The target is a MazG-like family protein.

Target sequence: MFSSDELNILDNIKLIENYKAFLLSSVADLFTSMAKGNKSSTDEIIDELSEIIILSYMLGRRLGISFSEIDDKIVKKLKLGLLKEETDTQYQDCAKLISYIKEGREV

Starting nanobody sequence: QVQLVESGGGLVQPGGSLRLSCAASRSLEAFAELGWYRQAPGKERESVASHLLLGKKYYADSVKGRFTISRDNAKNTVYLQMNSLKPEDTAVYYCTTRKFLRTSLSWGQGTQVTVSS

Predicted structure:
């Protein structure tokens, strides 16, 4: 007979495995939508991208990583992009994303 | 994206049993909810059973104790065991899935279940 703590640990392990499967599924769906070209709606691609982002945070939280730890690392990696990446497009994308994060996101 | 193919429907006498199967084209673990709906002639589709991510199951009051939803992840197959069938259970039965953080369902084509003497 499992204790309440042992049952919670087992549930957490199940959530981790399911979040992994959900993440893989959302990436596969995104790539499938992108392969369809103009046959896929922008809303479908936004759904798939948002799921990938949400699942990354939720999976991190199940692994004991706070949302702020992920956000801090995101900003650090983007700043490296401004220094290291060779294309103007990659630089501009990093700069725009940093600016977006710094100004706060609106919903 | 997911294709769902139901099978196992047919004609059965009252009190009989049927087992419905639903083959999914993707891993069942990619879905937050698996379910069965039914639509009787002249009626709207209604939820019959659901199987949630962590194993919780829900049943319509009209089928509690008689129907059992189950899954076999290795076979990518969802089941509905239907016992003690009544004429009121006559309907087209649809397999459904719902992705995490979405409200829309994916639907199979349906399988006819007819309960009559």
């Amino acid at each position: 007979m499992f204790s309440s703590d042992e049952l919670n640990i087992l549930d957490n392990i199940k959530l981790i495995e399911n979040y992994k499967a959900f993440l893989l599924s959302s990436v596969a769906d995104l790539f499938t939508s992108m392969a369809k070209g103009n046959k896929s709606s922008t809303d479908e691609i936004i759904d798939e991208l948002s799921e990938i982002i949400i699942l990354s945070y939720m999976l991190g939280r199940r692994l004991g990583i706070s949302f702020s730890e992920i956000d801090d690392k995101i900003v650090k990696k983007l700043k490296l992009g401004l220094l290291k990446e060779e294309t103007d497009t990659q630089y501009q994308d990093c700069a725009k994303l940093i600016s977006y994060i710094k100004e706060g996101r609106e919903v | 994206q997911v294709q769902l193919v139901e099978s196992g429907g047919g004609l059965v006498q009252p009190g009989g049993s049927l087992r419905l199967s639903c083959a999914a084209s993707r891993s069942l673990e990619a879905f937050a909810e698996l379910g069965w709906y039914r639509q009787a002639p002249g009626k709207e589709r209604e939820s019959v059973a659901s199987h949630l991510l962590l194993g919780k199951k829900y049943y319509a009051d009209s089928v509690k104790g008689r129907f059992t939803i189950s899954r076999d992840n290795a076979k990518n197959t969802v089941y509905l065991q239907m016992n003690s069938l009544k004429p009121e259970d006559t309907a087209v039965y649809y397999c459904t899935t719902r992705k995490f953080l979405r409200t829309s369902l994916s639907w199979g084509q349906g399988t006819q279940v007819t309960v009559s003497s």

All structures and binding effects here are model predictions, so experiments might show something different.

The first variant, L101T, ranked worse than the starting design. In the binder's CDR3 loop, Leu101 (numbered sequentially along the chain) had rested against the target's Ile54. With threonine, the binder could not be placed reliably. A shorter, more polar side chain was probably a poor partner for that hydrophobic spot, and the starting design remained the baseline.

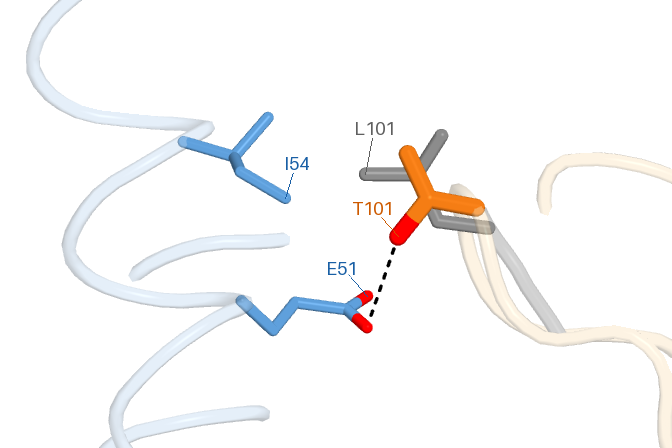
L101T beside target Glu51 and Ile54, with the old side chain in gray, the new one in orange and target residues in blue. Here and below, any dashes link polar atoms that lie close in one sampled model; the text goes by what most predictions agree on, which may be fewer bonds.

F100V, one position earlier, was predicted to be severely damaging. The phenylalanine had nestled against the target's Tyr19, Phe22, Leu55 and Met58, whereas the valine variant had no dependable binding geometry. Valine is also hydrophobic, but it may have lacked the reach or shape to fit this patch.

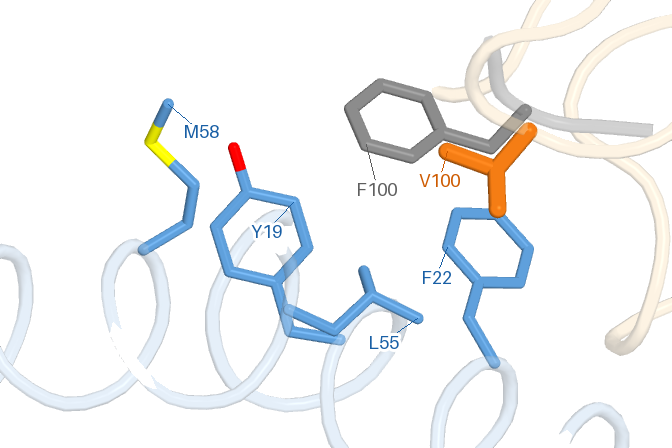
F100V with target Tyr19, Phe22, Leu55 and Met58.

With L54V in CDR2, the modelled interface improved. Leucine had touched the target's Lys14 and Leu15, and valine kept both while adding Asp11. Elsewhere, binder Ala32 met target Phe22, and binder Arg102 gained a salt bridge to Glu44, suggesting that the smaller residue let the nanobody settle differently. This variant became the baseline.

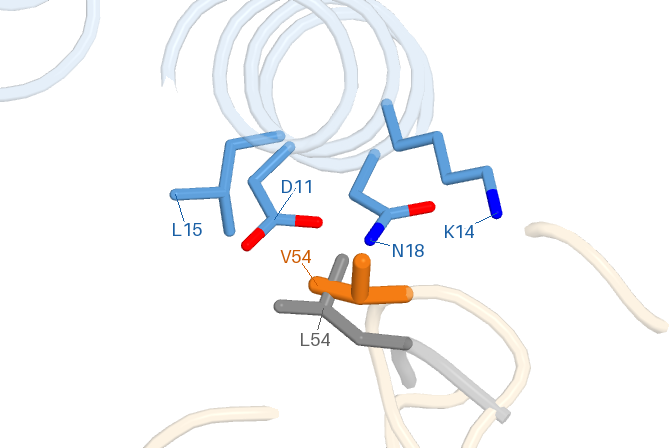
L54V among target Asp11, Lys14, Leu15 and Asn18.

The neighboring substitution G55D ranked better too. Glycine had made no lasting contact with the target, while aspartate formed a salt bridge with its Lys14. Placing a negative charge beside a lysine that CDR2 already touched plausibly explained the gain, and Asp55 was carried forward with Val54.

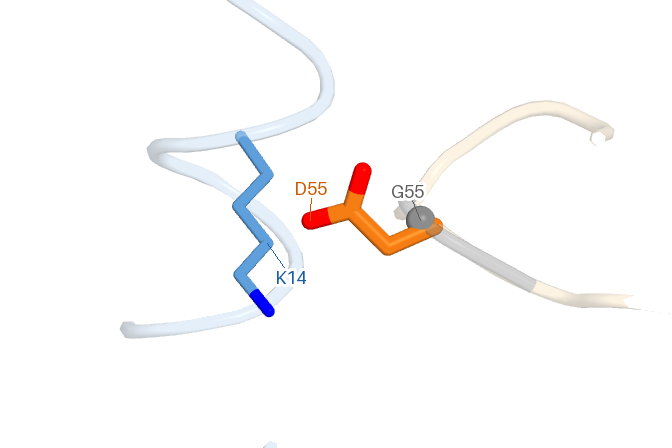
G55D next to target Lys14.

Back in CDR3, L101F made the modelled interface deteriorate. Phenylalanine kept leucine's contact with target Ile54 and also reached Met58, while binder Lys99 regained a salt bridge to Glu51 seen in the starting design. These apparently useful contacts did not explain the result. The baseline kept its leucine.

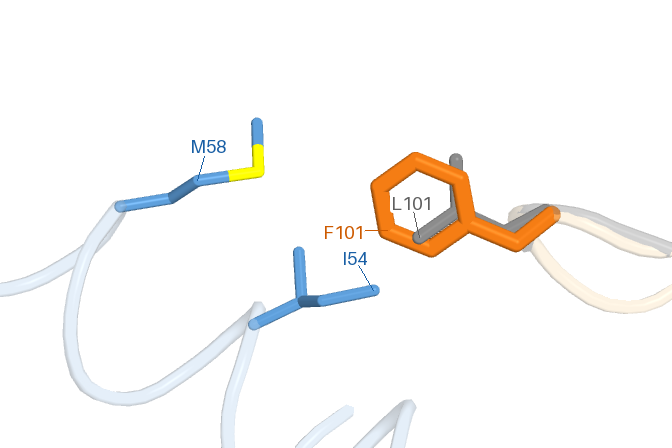
L101F with target Ile54 and Met58.

The combination F31G+L53G+D55G ranked far worse. Phe31 in CDR1 had only grazed the target's Phe22, but Leu53 in CDR2 had lain against Asn18 and Phe22, and Asp55 had paired with Lys14. No trustworthy complex emerged with the glycines. Lost side chains and floppier loops could both have contributed, though no single substitution could be blamed.

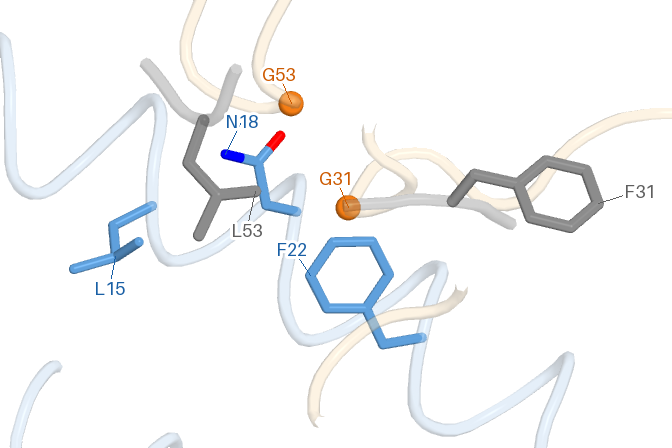
L53G and F31G, laid onto the earlier design's pose, near target Leu15, Asn18 and Phe22.

A30V+F31M+R102K was predicted to be damaging. In CDR1, Val30 pressed on target Ser25, which alanine had only brushed, and Met31 stayed as marginal as phenylalanine. In CDR3, Lys102 formed salt bridges with Asp47 and Glu51, where arginine had bridged Glu44 and Glu51. Binder Lys99 gained a hydrogen bond to Ser25 as Arg26 lost its own, and Val54 lost contact with target Lys14. Arginine's broader charged group may have suited the acidic patch better, but that substitution was not tested alone.

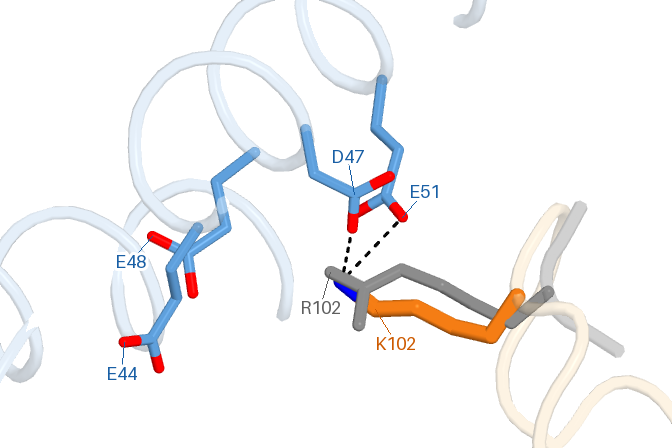
R102K among target Glu44, Asp47, Glu48 and Glu51.

F100Y was predicted to be tolerated, ranking about level with the baseline. Tyrosine retained the contacts with target Tyr19, Phe22 and Leu55 but not Met58, and binder Val54 gained a backbone hydrogen bond to Asn18. The patch seemed to accept an aromatic ring with an added hydroxyl, but with no clear benefit, Phe100 stayed.

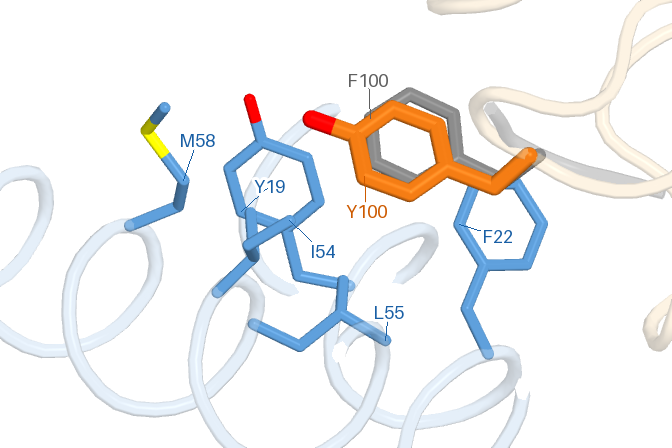
F100Y with target Tyr19, Phe22, Ile54, Leu55 and Met58.

At the same position, F100P ranked worse. Of the target residues that phenylalanine had covered, proline reached only Phe22. Binder Leu101 picked up a contact with Glu51, while Arg26 lost its hydrogen bond to Ser25. In this version of the loop, the lost hydrophobic packing apparently went uncompensated.

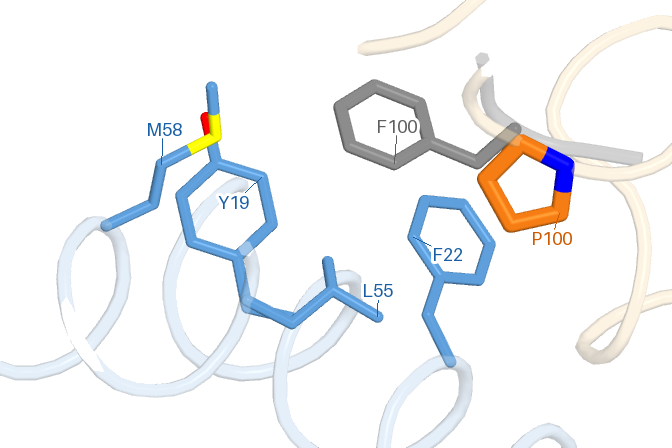
F100P beside target Tyr19, Phe22, Leu55 and Met58.

The reversion V54L left the ranking essentially unchanged. In the baseline, valine touched target Asp11 and Lys14. Leucine added Leu15, but the salt bridge from binder Asp55 to Lys14 disappeared. The gain and loss may have cancelled, and valine's earlier advantage seemed to depend on its neighbors. Val54 was retained.

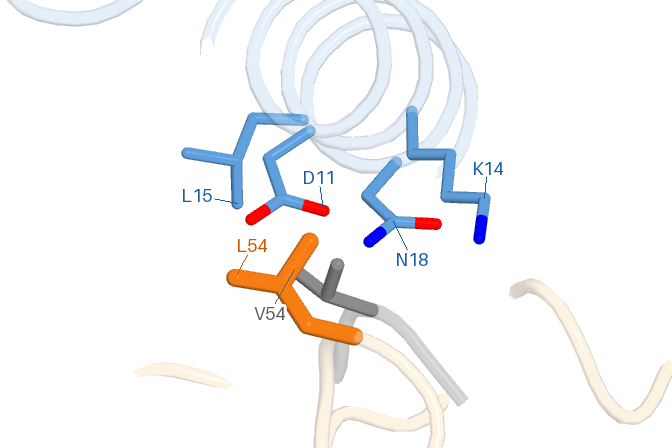
V54L near target Asp11, Lys14, Leu15 and Asn18.

L53I+F100P+L101F was predicted to be advantageous and became the new baseline. Ile53 kept leucine's contact with target Phe22 but gave up Asn18, which now formed a backbone hydrogen bond with binder Val54. Pro100 again touched only Phe22, and Arg26 again lost its hydrogen bond to Ser25. Phe101, however, covered both Ile54 and Leu55, the latter formerly a partner of Phe100.

Both CDR3 substitutions had ranked worse alone. Perhaps proline made room for the neighboring ring, or shaped the loop so that it could take over part of the vacated patch. Because L53I came with them, the credit belonged to the whole combination.

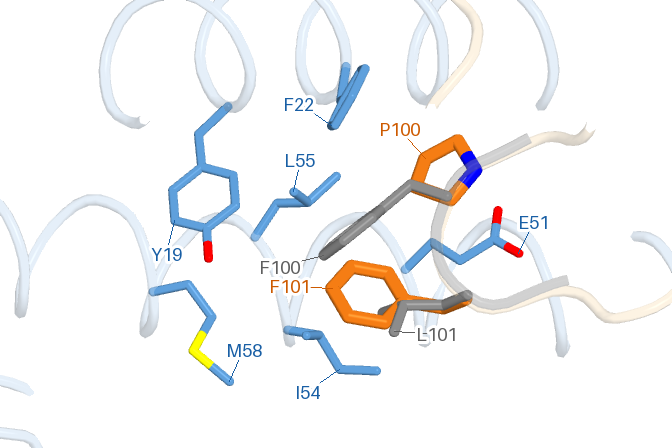
F100P and L101F with target Tyr19, Phe22, Glu51, Ile54, Leu55 and Met58.

The modelled interface deteriorated sharply with R26S+I53P+F101W. Serine lost the CDR1 salt bridge from Arg26 to target Asp29, and Pro53 left Phe22 and merely skimmed Asn18. Trp101 still lay against Ile54 and Leu55. The binder also lost Val54's backbone hydrogen bond to Asn18 and Arg102's salt bridge to Glu44, so the damage may have been spread across the loops.

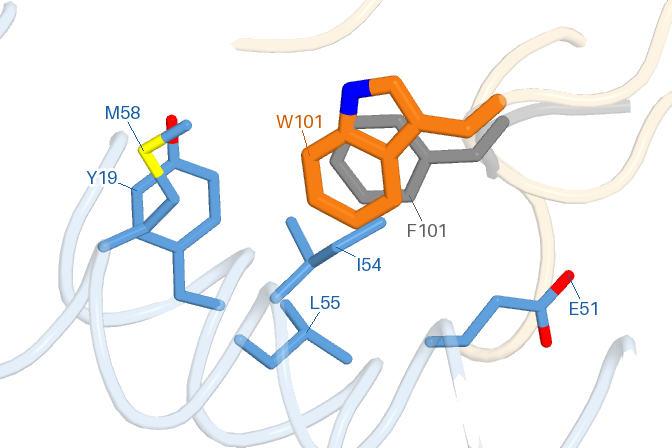
F101W with target Tyr19, Glu51, Ile54, Leu55 and Met58.

R26L+A30Q+P100R also ranked far worse, and its position on the target was uncertain. Leucine removed the charge that had paired with target Asp29, glutamine added bulk where Ala30 had lightly touched Phe22 and Ser25, and arginine put a charge where proline had met Phe22. Any of these could have mattered.

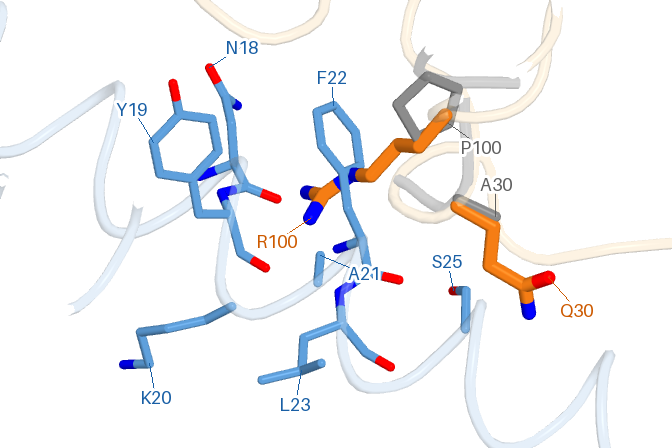
P100R and A30Q, laid onto the earlier design's pose, along the target stretch from Asn18 to Ser25.

For R26S+I53T+F101Y, the predicted effect was damaging. Thr53 touched target Asn18 as well as Phe22, and Tyr101 preserved the packing against Ile54 and Leu55. However, Ser26 offered no replacement for the salt bridge to Asp29, and binder Arg102 lost its link to Glu44. With packing largely intact, the missing charge pairs were a plausible cause, though the added hydroxyls might also have cost something.

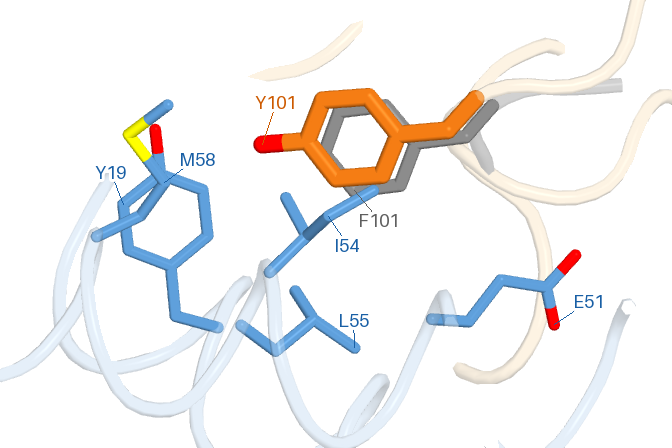
F101Y near target Tyr19, Glu51, Ile54, Leu55 and Met58.

V54E+P100Y+R102N ranked far below the baseline and yielded no reliable complex. Val54 had sat against target Asp11, Lys14 and Leu15, where glutamate might have been repelled by Asp11. Asparagine could not reproduce Arg102's salt bridges to Glu44 and Glu51. Tyrosine had been tolerated at position 100 earlier, but replacing the proline on Phe22 might now have crowded binder Phe101. These possibilities could not be separated.

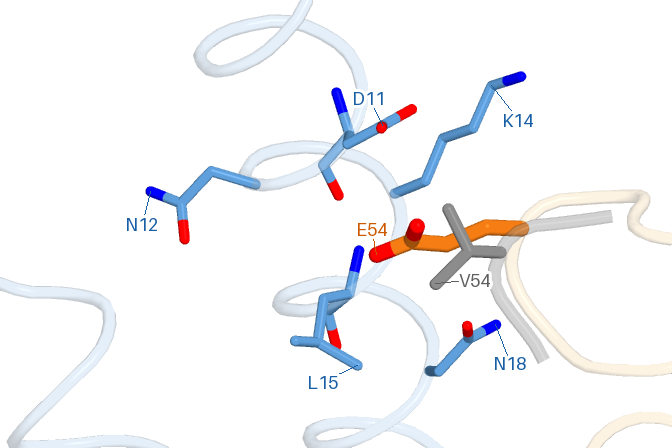
V54E, laid onto the earlier design's pose, with target Asp11, Asn12, Lys14, Leu15 and Asn18.

Farther along CDR3, S104T was predicted to be neutral. Neither serine nor threonine made a persistent contact with the target, consistent with a conservative change outside the interface. The baseline kept Ser104.

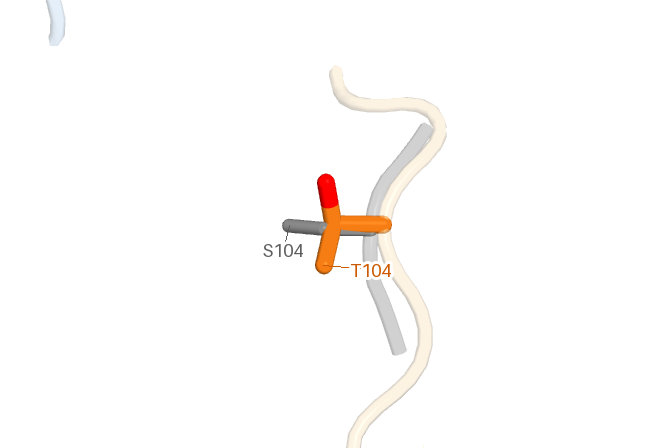
S104T, with no target residue close enough to be drawn.

In CDR1, F31I ranked worse and was not kept. Isoleucine, like phenylalanine, only grazed target Phe22, but the surrounding contacts shifted. Binder Arg26 regained its hydrogen bond to Ser25, Ala30 met Ala21 and Ile53 reached Asn18. Meanwhile, binder Ala32 came away from Phe22 and Val54 lost its backbone hydrogen bond to Asn18. Phe31 may therefore have helped indirectly, by positioning the loops.

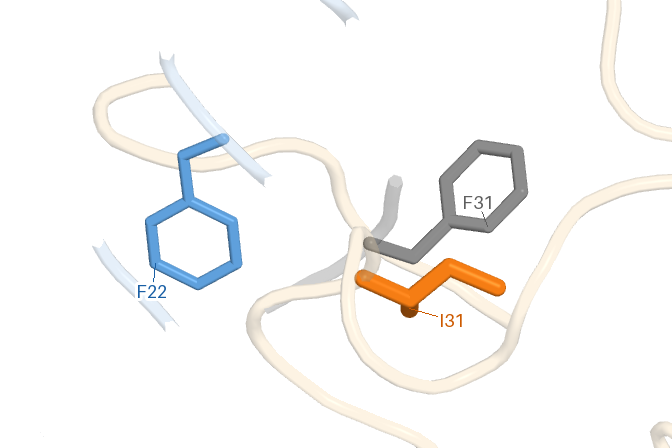
F31I beside target Phe22.

The best design overall carried L53I+L54V+G55D+F100P+L101F. It ranked far better than the start, and its interface was predicted with moderate confidence.

Final sequence: QVQLVESGGGLVQPGGSLRLSCAASRSLEAFAELGWYRQAPGKERESVASHLIVDKKYYADSVKGRFTISRDNAKNTVYLQMNSLKPEDTAVYYCTTRKPFRTSLSWGQGTQVTVSS

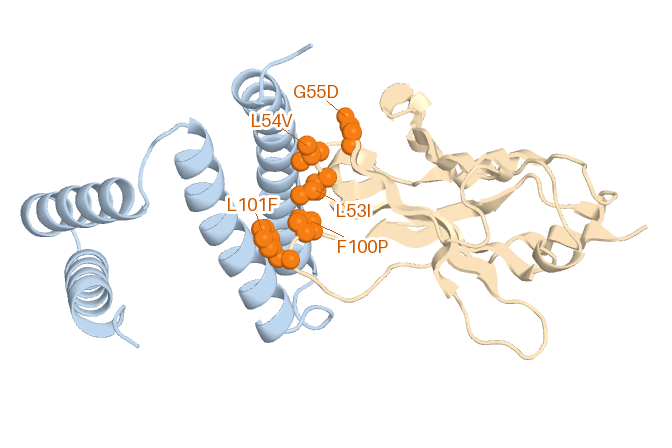
The whole final complex, with the target in pale blue, the binder in pale orange and side chains that differ from the start as orange spheres.

On this helical target surface, the predictions favored a hydrophobic center flanked by complementary charges. Binder Ala32, Ile53 and Pro100 gathered around target Phe22, while Phe101 covered Ile54 and Leu55. Positions 100 and 101 were best chosen together: an aromatic ring followed by leucine was workable, and proline followed by phenylalanine ranked better when accompanied by Ile53. Binder position 54 suited valine or leucine against target Asp11, Lys14 and Leu15.

Around that center, the favored design placed an acidic residue at 55 opposite target Lys14, basic residues at 26 and 99 opposite Asp29, and arginine at 102 against Glu44, Asp47 and Glu51. Of these charges, only Asp55 was tested by itself. The predictions argued against shrinking position 100 or 101 in isolation, against replacing Phe31 merely because it made little contact, and against combinations that stripped loop side chains to glycine or removed the arginine at 26 or 102.